The target is a YtkA-like domain-containing protein from Gemmatimonadota.

Target sequence: MNLRGTAFAIVAAILVGACTESNKGTDVRHWTDDLAVRISVDPMPPRAQEQIVYKVIVTDKKSNQPIDTGEGRIFATSHDGASASDGLAKGKEVGTYYARLSFITSGDWAIALQFRRDTSNRRTALQRMDWIQSVAAPTPGN

Starting nanobody, numbered sequentially along the chain like the target: QVQLVESGGGLVQVGGSLRLSCVVSGSIFSDAWVGWYRQAPGKRREMVADISSTGITYYAGSVKGRFTISRDNAKKTSYLQMNNVKPEDTGVYYCRLFWEGDYWGQGTQVTVSS

All structures and outcomes described here are model predictions, and none has been checked by experiment.

## Trial 1: R96K

The mutation R96K, in the binder's CDR3, ranks far lower than the starting design, which remains the baseline. R96 forms a salt bridge with target D86 and lies near the like charge of target R100. With lysine, the complex has no reliably predicted arrangement. Lysine keeps the positive charge, so the site probably also depends on arginine's reach or its flat guanidinium group, which pairs well with a carboxylate.

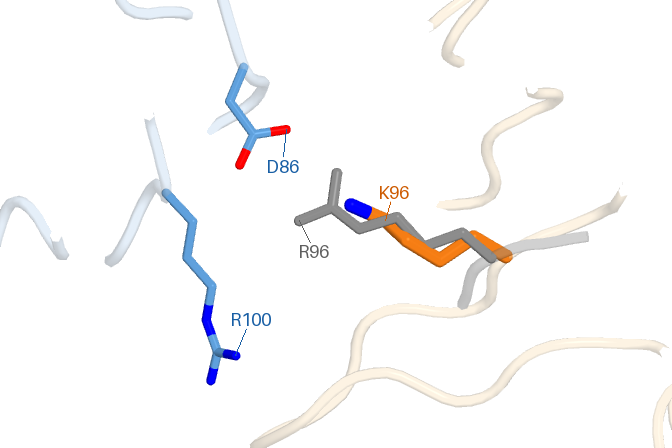
R96K with target D86 and R100, showing the old side chain in gray, the new one in orange and target residues in blue. Throughout, dashed lines are the polar contacts of just the one model drawn; some don't hold up in repeat predictions, and the text doesn't count them.

## Trial 2: S53N

With S53N in CDR2, predicted affinity is much lower, and the baseline stays. The binder's S53 only grazes target E71, yet the asparagine variant cannot be placed on the target with confidence. So faint an original contact does not explain so large a loss.

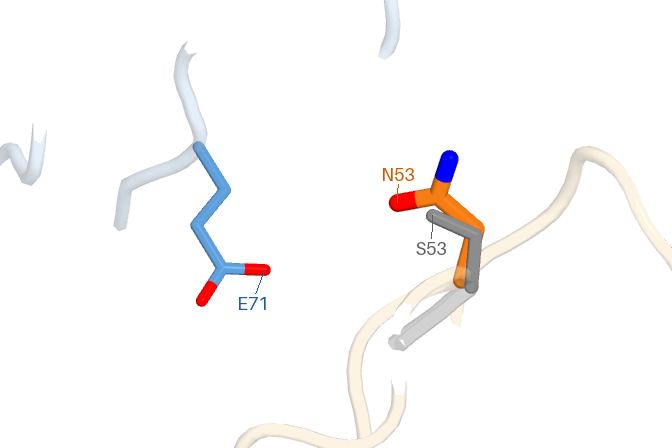
S53N beside target E71.

## Trial 3: W99Y

W99Y, in CDR3, ranks higher and becomes the baseline. The binder's W99 rests against K90 in a target loop, whereas the smaller tyrosine brushes A89, K90 and G91 of that loop. Next door, binder F98 gains packing against target A89. The benefit may therefore come from how this part of CDR3 settles against the loop, more than from the tyrosine's own light contacts.

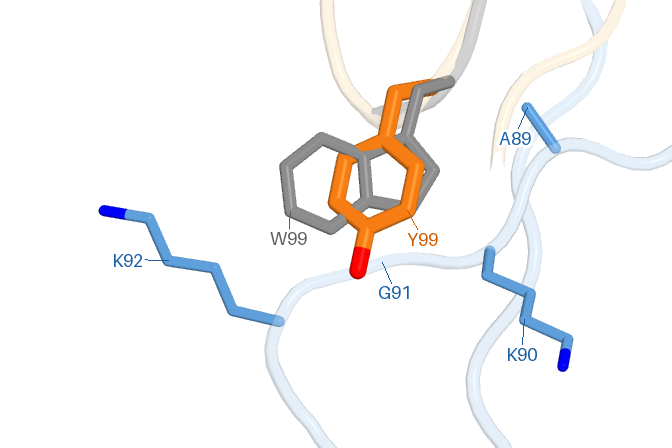
W99Y with target A89, K90, G91 and K92.

## Trial 4: W33D

The CDR1 mutation W33D is expected to give a much weaker binder and is dropped. The binder's W33 lies against target G87 and hydrogen-bonds to the backbone of target L88. Glycine has no side chain, so it leaves room for a flat ring to approach the strand. Aspartate has neither the broad surface nor the indole NH donor, which plausibly explains why no dependable pose emerges.

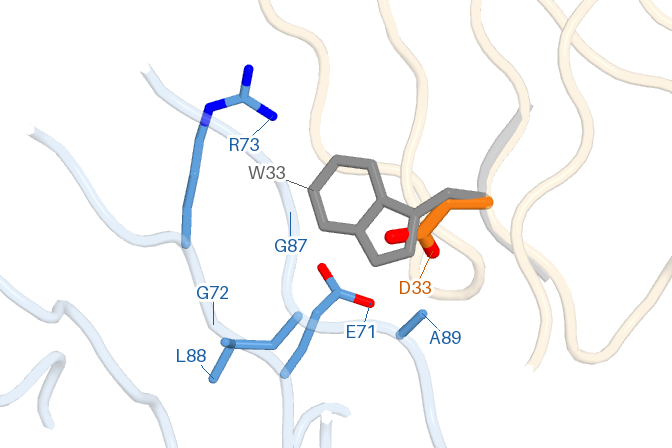
W33D laid onto the earlier design's pose, with target E71, G72, R73, G87, L88 and A89.

## Trial 5: D102Q

Predicted affinity is higher with D102Q, in CDR3, so it joins W99Y in the baseline. Both the old and the new side chain pack against target R100, and elsewhere binder Y58 gains contact with target F75. An acid might seem the natural neighbor for arginine, but D102 makes no salt bridge with it. Glutamine's longer, neutral side chain may simply fit better, although the contacts do not establish the cause.

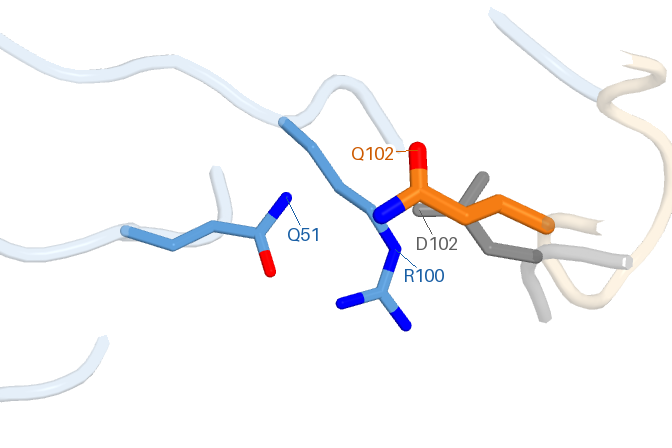
D102Q with target Q51 and R100.

## Trial 6: Y58H

Y58H, in CDR2, ranks far below the baseline and is not kept. The binder's Y58 packs against R73 and F75 on a target strand, and with histidine the binding arrangement becomes uncertain. Tyrosine's electron-rich ring is a good partner for both arginine and phenylalanine. Histidine is also aromatic, but its smaller, more polar ring probably covers this patch less well.

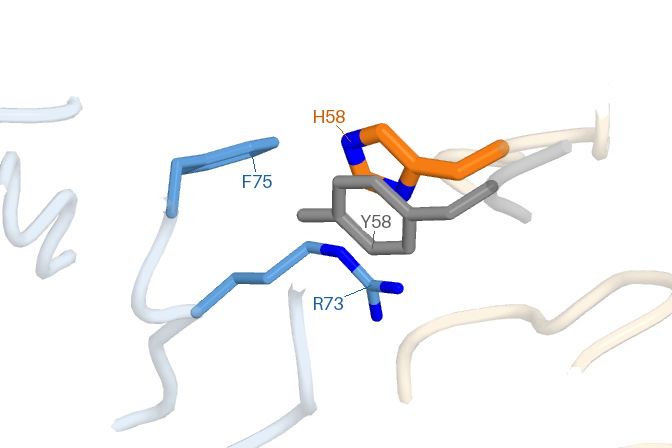
Y58H with target R73 and F75.

## Trial 7: Y58E

At the same position, Y58E gives a much lower predicted affinity, leaving the baseline unchanged. Glutamate could in principle form a salt bridge with target R73, but the variant has no convincing pose. R73 already pairs with binder D50, and another acid apparently cannot replace the ring's packing against target R73 and F75.

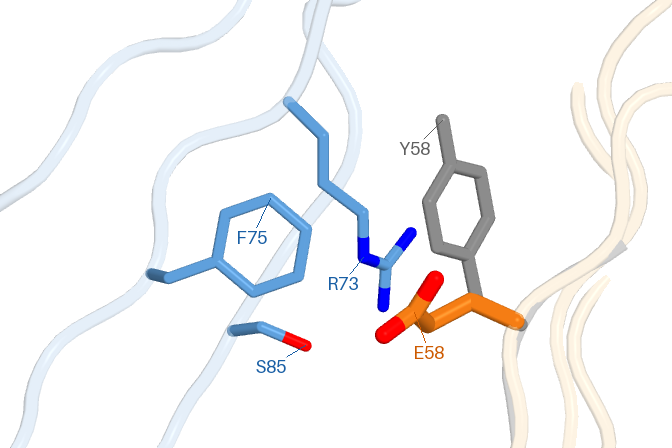
Y58E laid onto the earlier design's pose, with target R73, F75 and S85.

## Trial 8: D50E

The baseline with D50E, in CDR2, is expected to be a far weaker binder, so aspartate stays. The binder's D50 packs against target R73 and forms a salt bridge with it, while sitting close to the negative target D86. Glutamate preserves the charge but adds a methylene, and the pose is no longer well defined. The extra length may push the carboxylate out of line with R73 or too near D86.

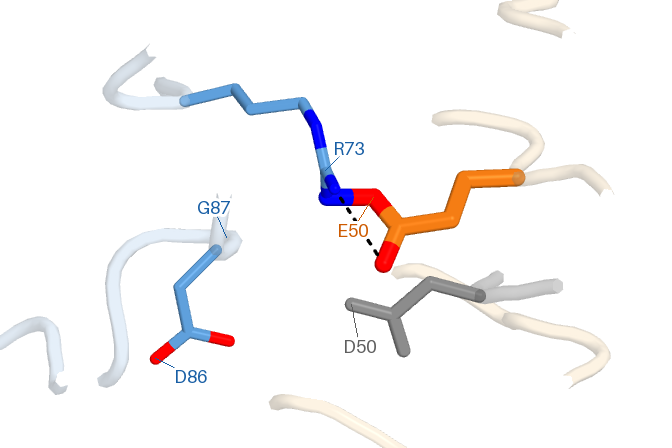
D50E with target R73, D86 and G87.

## Trial 9: Y99F

Y99F, in CDR3, ranks much lower, and the baseline retains tyrosine. The binder's Y99 makes only glancing contact with target A89 and K90, while phenylalanine packs against K90. Closer packing is thus no guarantee of a better design. Tyrosine outranks both tryptophan and phenylalanine here, which suggests a role for its hydroxyl, but no hydrogen bond from that group appears and the contacts leave the drop unexplained.

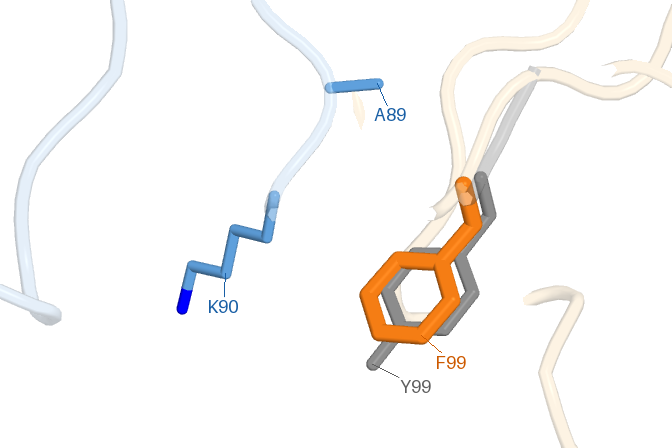
Y99F with target A89 and K90.

## Trial 10: R96Y

For R96Y, in CDR3, predicted affinity is far below that of the baseline, and the mutation is discarded. Tyrosine cannot reproduce the salt bridge from binder R96 to target D86, and no trustworthy pose is found. Lysine offers charge without arginine's shape, and tyrosine offers a flat group without charge. Together, these results suggest that the position needs both.

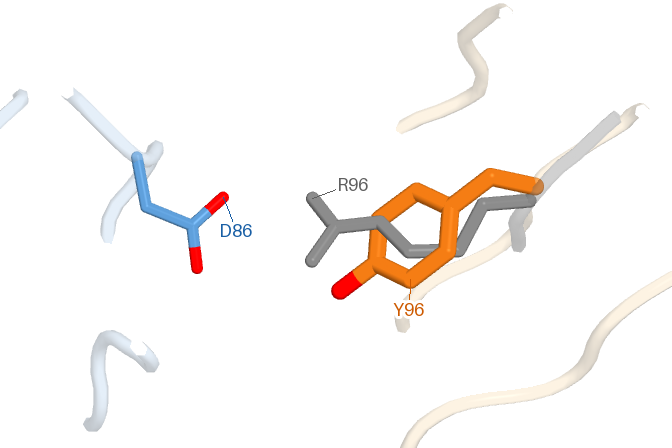
R96Y laid onto the earlier design's pose, with target D86.

## Trial 11: Y58L

Y58L, in CDR2, is expected to make a much weaker binder and is set aside. The tyrosine's packing against target R73 and F75 gives way to an unresolved binding arrangement. Leucine is hydrophobic, but it is shorter and branched, with no aromatic face to offer arginine. Hydrophobicity alone does not seem to be enough.

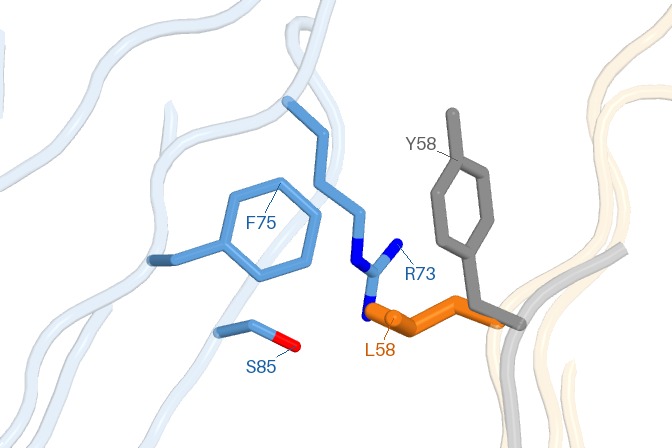
Y58L laid onto the earlier design's pose, with target R73, F75 and S85.

## Trial 12: S53Y

S53Y, in CDR2, ranks far higher and enters the baseline alongside W99Y and D102Q. Where serine only skims target E71, tyrosine packs against target E71 and K90 and hydrogen-bonds to the backbone of G70. Other contacts develop too: binder W33 packs against target L88 and A89, and binder E100 regains a hydrogen bond to the backbone of target K92.

The ring can lie along the aliphatic parts of glutamate and lysine while carrying a hydroxyl out to the backbone, which probably helps seat the whole interface. Asparagine, in trial 2, is also larger than serine but lacks this reach and surface.

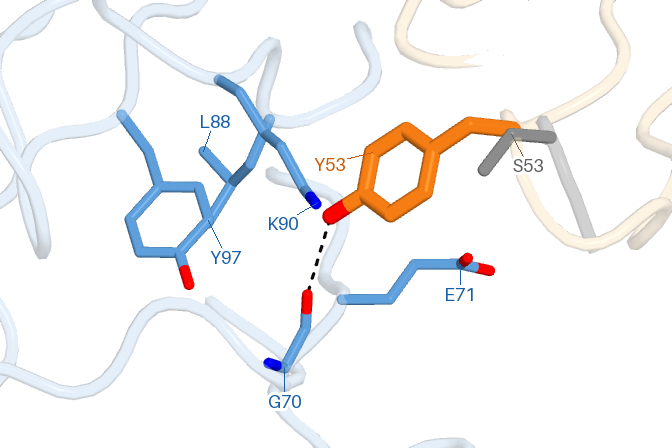
S53Y with target G70, E71, L88, K90 and Y97.

## Trial 13: T54G

With T54G, in CDR2, the design ranks about level with the baseline, which keeps threonine. The binder's T54 hydrogen-bonds to target E71 and packs against E71 and T119. Glycine gives up the packing but still bonds to E71 through its backbone, which may be why the side chain is dispensable. Hydrogen bonds from binder E100 to the target K92 backbone and from binder Q102 to target Q51 also disappear, with little net effect.

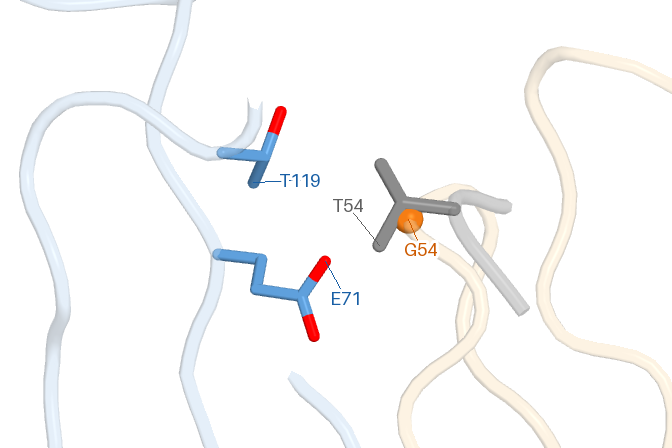
T54G with target E71 and T119.

## Trial 14: Y58Q

Predicted affinity is much lower with Y58Q, in CDR2, and the baseline stands. The binder's Y58 now packs against target R73 alone, and the glutamine variant has no clear pose. A neutral amide thus fares poorly, as do histidine, glutamate and leucine. The common loss is the large aromatic ring with its hydroxyl, though these trials do not separate the roles of the two.

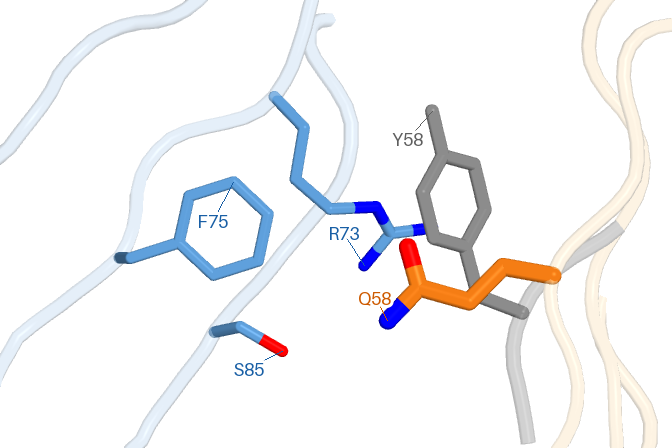
Y58Q laid onto the earlier design's pose, with target R73, F75 and S85.

## Trial 15: S52R

S52R, in CDR2, is expected to be a far weaker binder than the baseline and is not adopted. The binder's S52 sits against target E71 and hydrogen-bonds to it. Arginine complements that residue's charge, yet the variant cannot be positioned reliably. Its long side chain probably overfills a space suited to serine, and it may also be repelled by target R73.

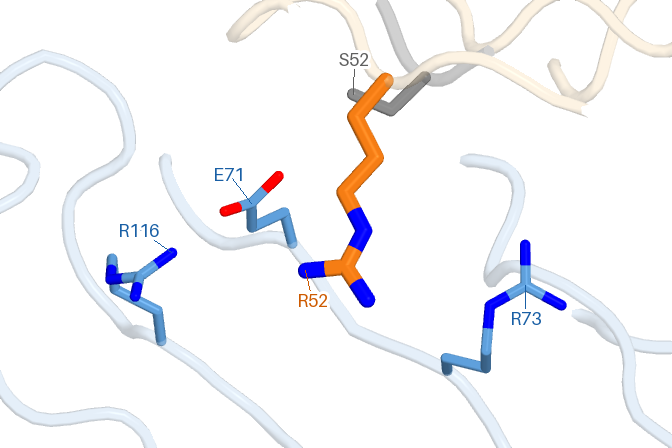
S52R with target E71, R73 and R116.

## What the predictions favor

The best design combines S53Y, W99Y and D102Q. It ranks far higher than the starting nanobody, and its interface is predicted with confidence.

Final sequence: QVQLVESGGGLVQVGGSLRLSCVVSGSIFSDAWVGWYRQAPGKRREMVADISYTGITYYAGSVKGRFTISRDNAKKTSYLQMNNVKPEDTGVYYCRLFYEGQYWGQGTQVTVSS

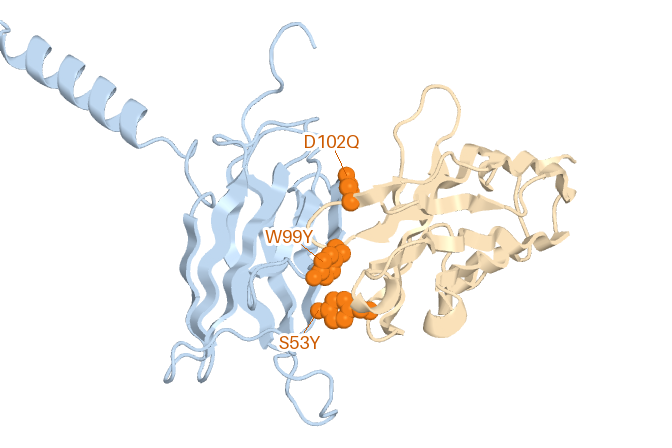
The final complex, with the target in pale blue, the binder in pale orange and side chains that differ from the start as orange spheres.

The predictions favor closely fitted polar partners for the target's charged strand residues. Binder R96 pairs with target D86, binder D50 with target R73, and the small hydroxyl side chain of binder S52 with target E71. Binder position 54 is more forgiving, since glycine serves about as well as threonine.

Aromatic side chains supply much of the rest. Binder W33 covers target G87 to A89, Y58 lies against target R73, and Y53 spans target E71 and K90 while bonding to the G70 backbone, giving the largest gain. Tyrosine is also preferred at binder position 99, beside target K90, and glutamine over aspartate at 102, beside target R100 and Q51. Binder F98 packs on target D86, A89 and Y98 to R100, and binder E100 pairs its backbone with that of target K90, but neither is mutated here, so their requirements remain open.

The changes to avoid include seemingly conservative ones: R96K, D50E, Y99F and S53N all rank far lower. So do replacing the ring at binder position 33 or 58 with a smaller side chain and introducing an opposite charge that may not fit, as in S52R. Against this target, the predictions favor matching length and shape as well as charge.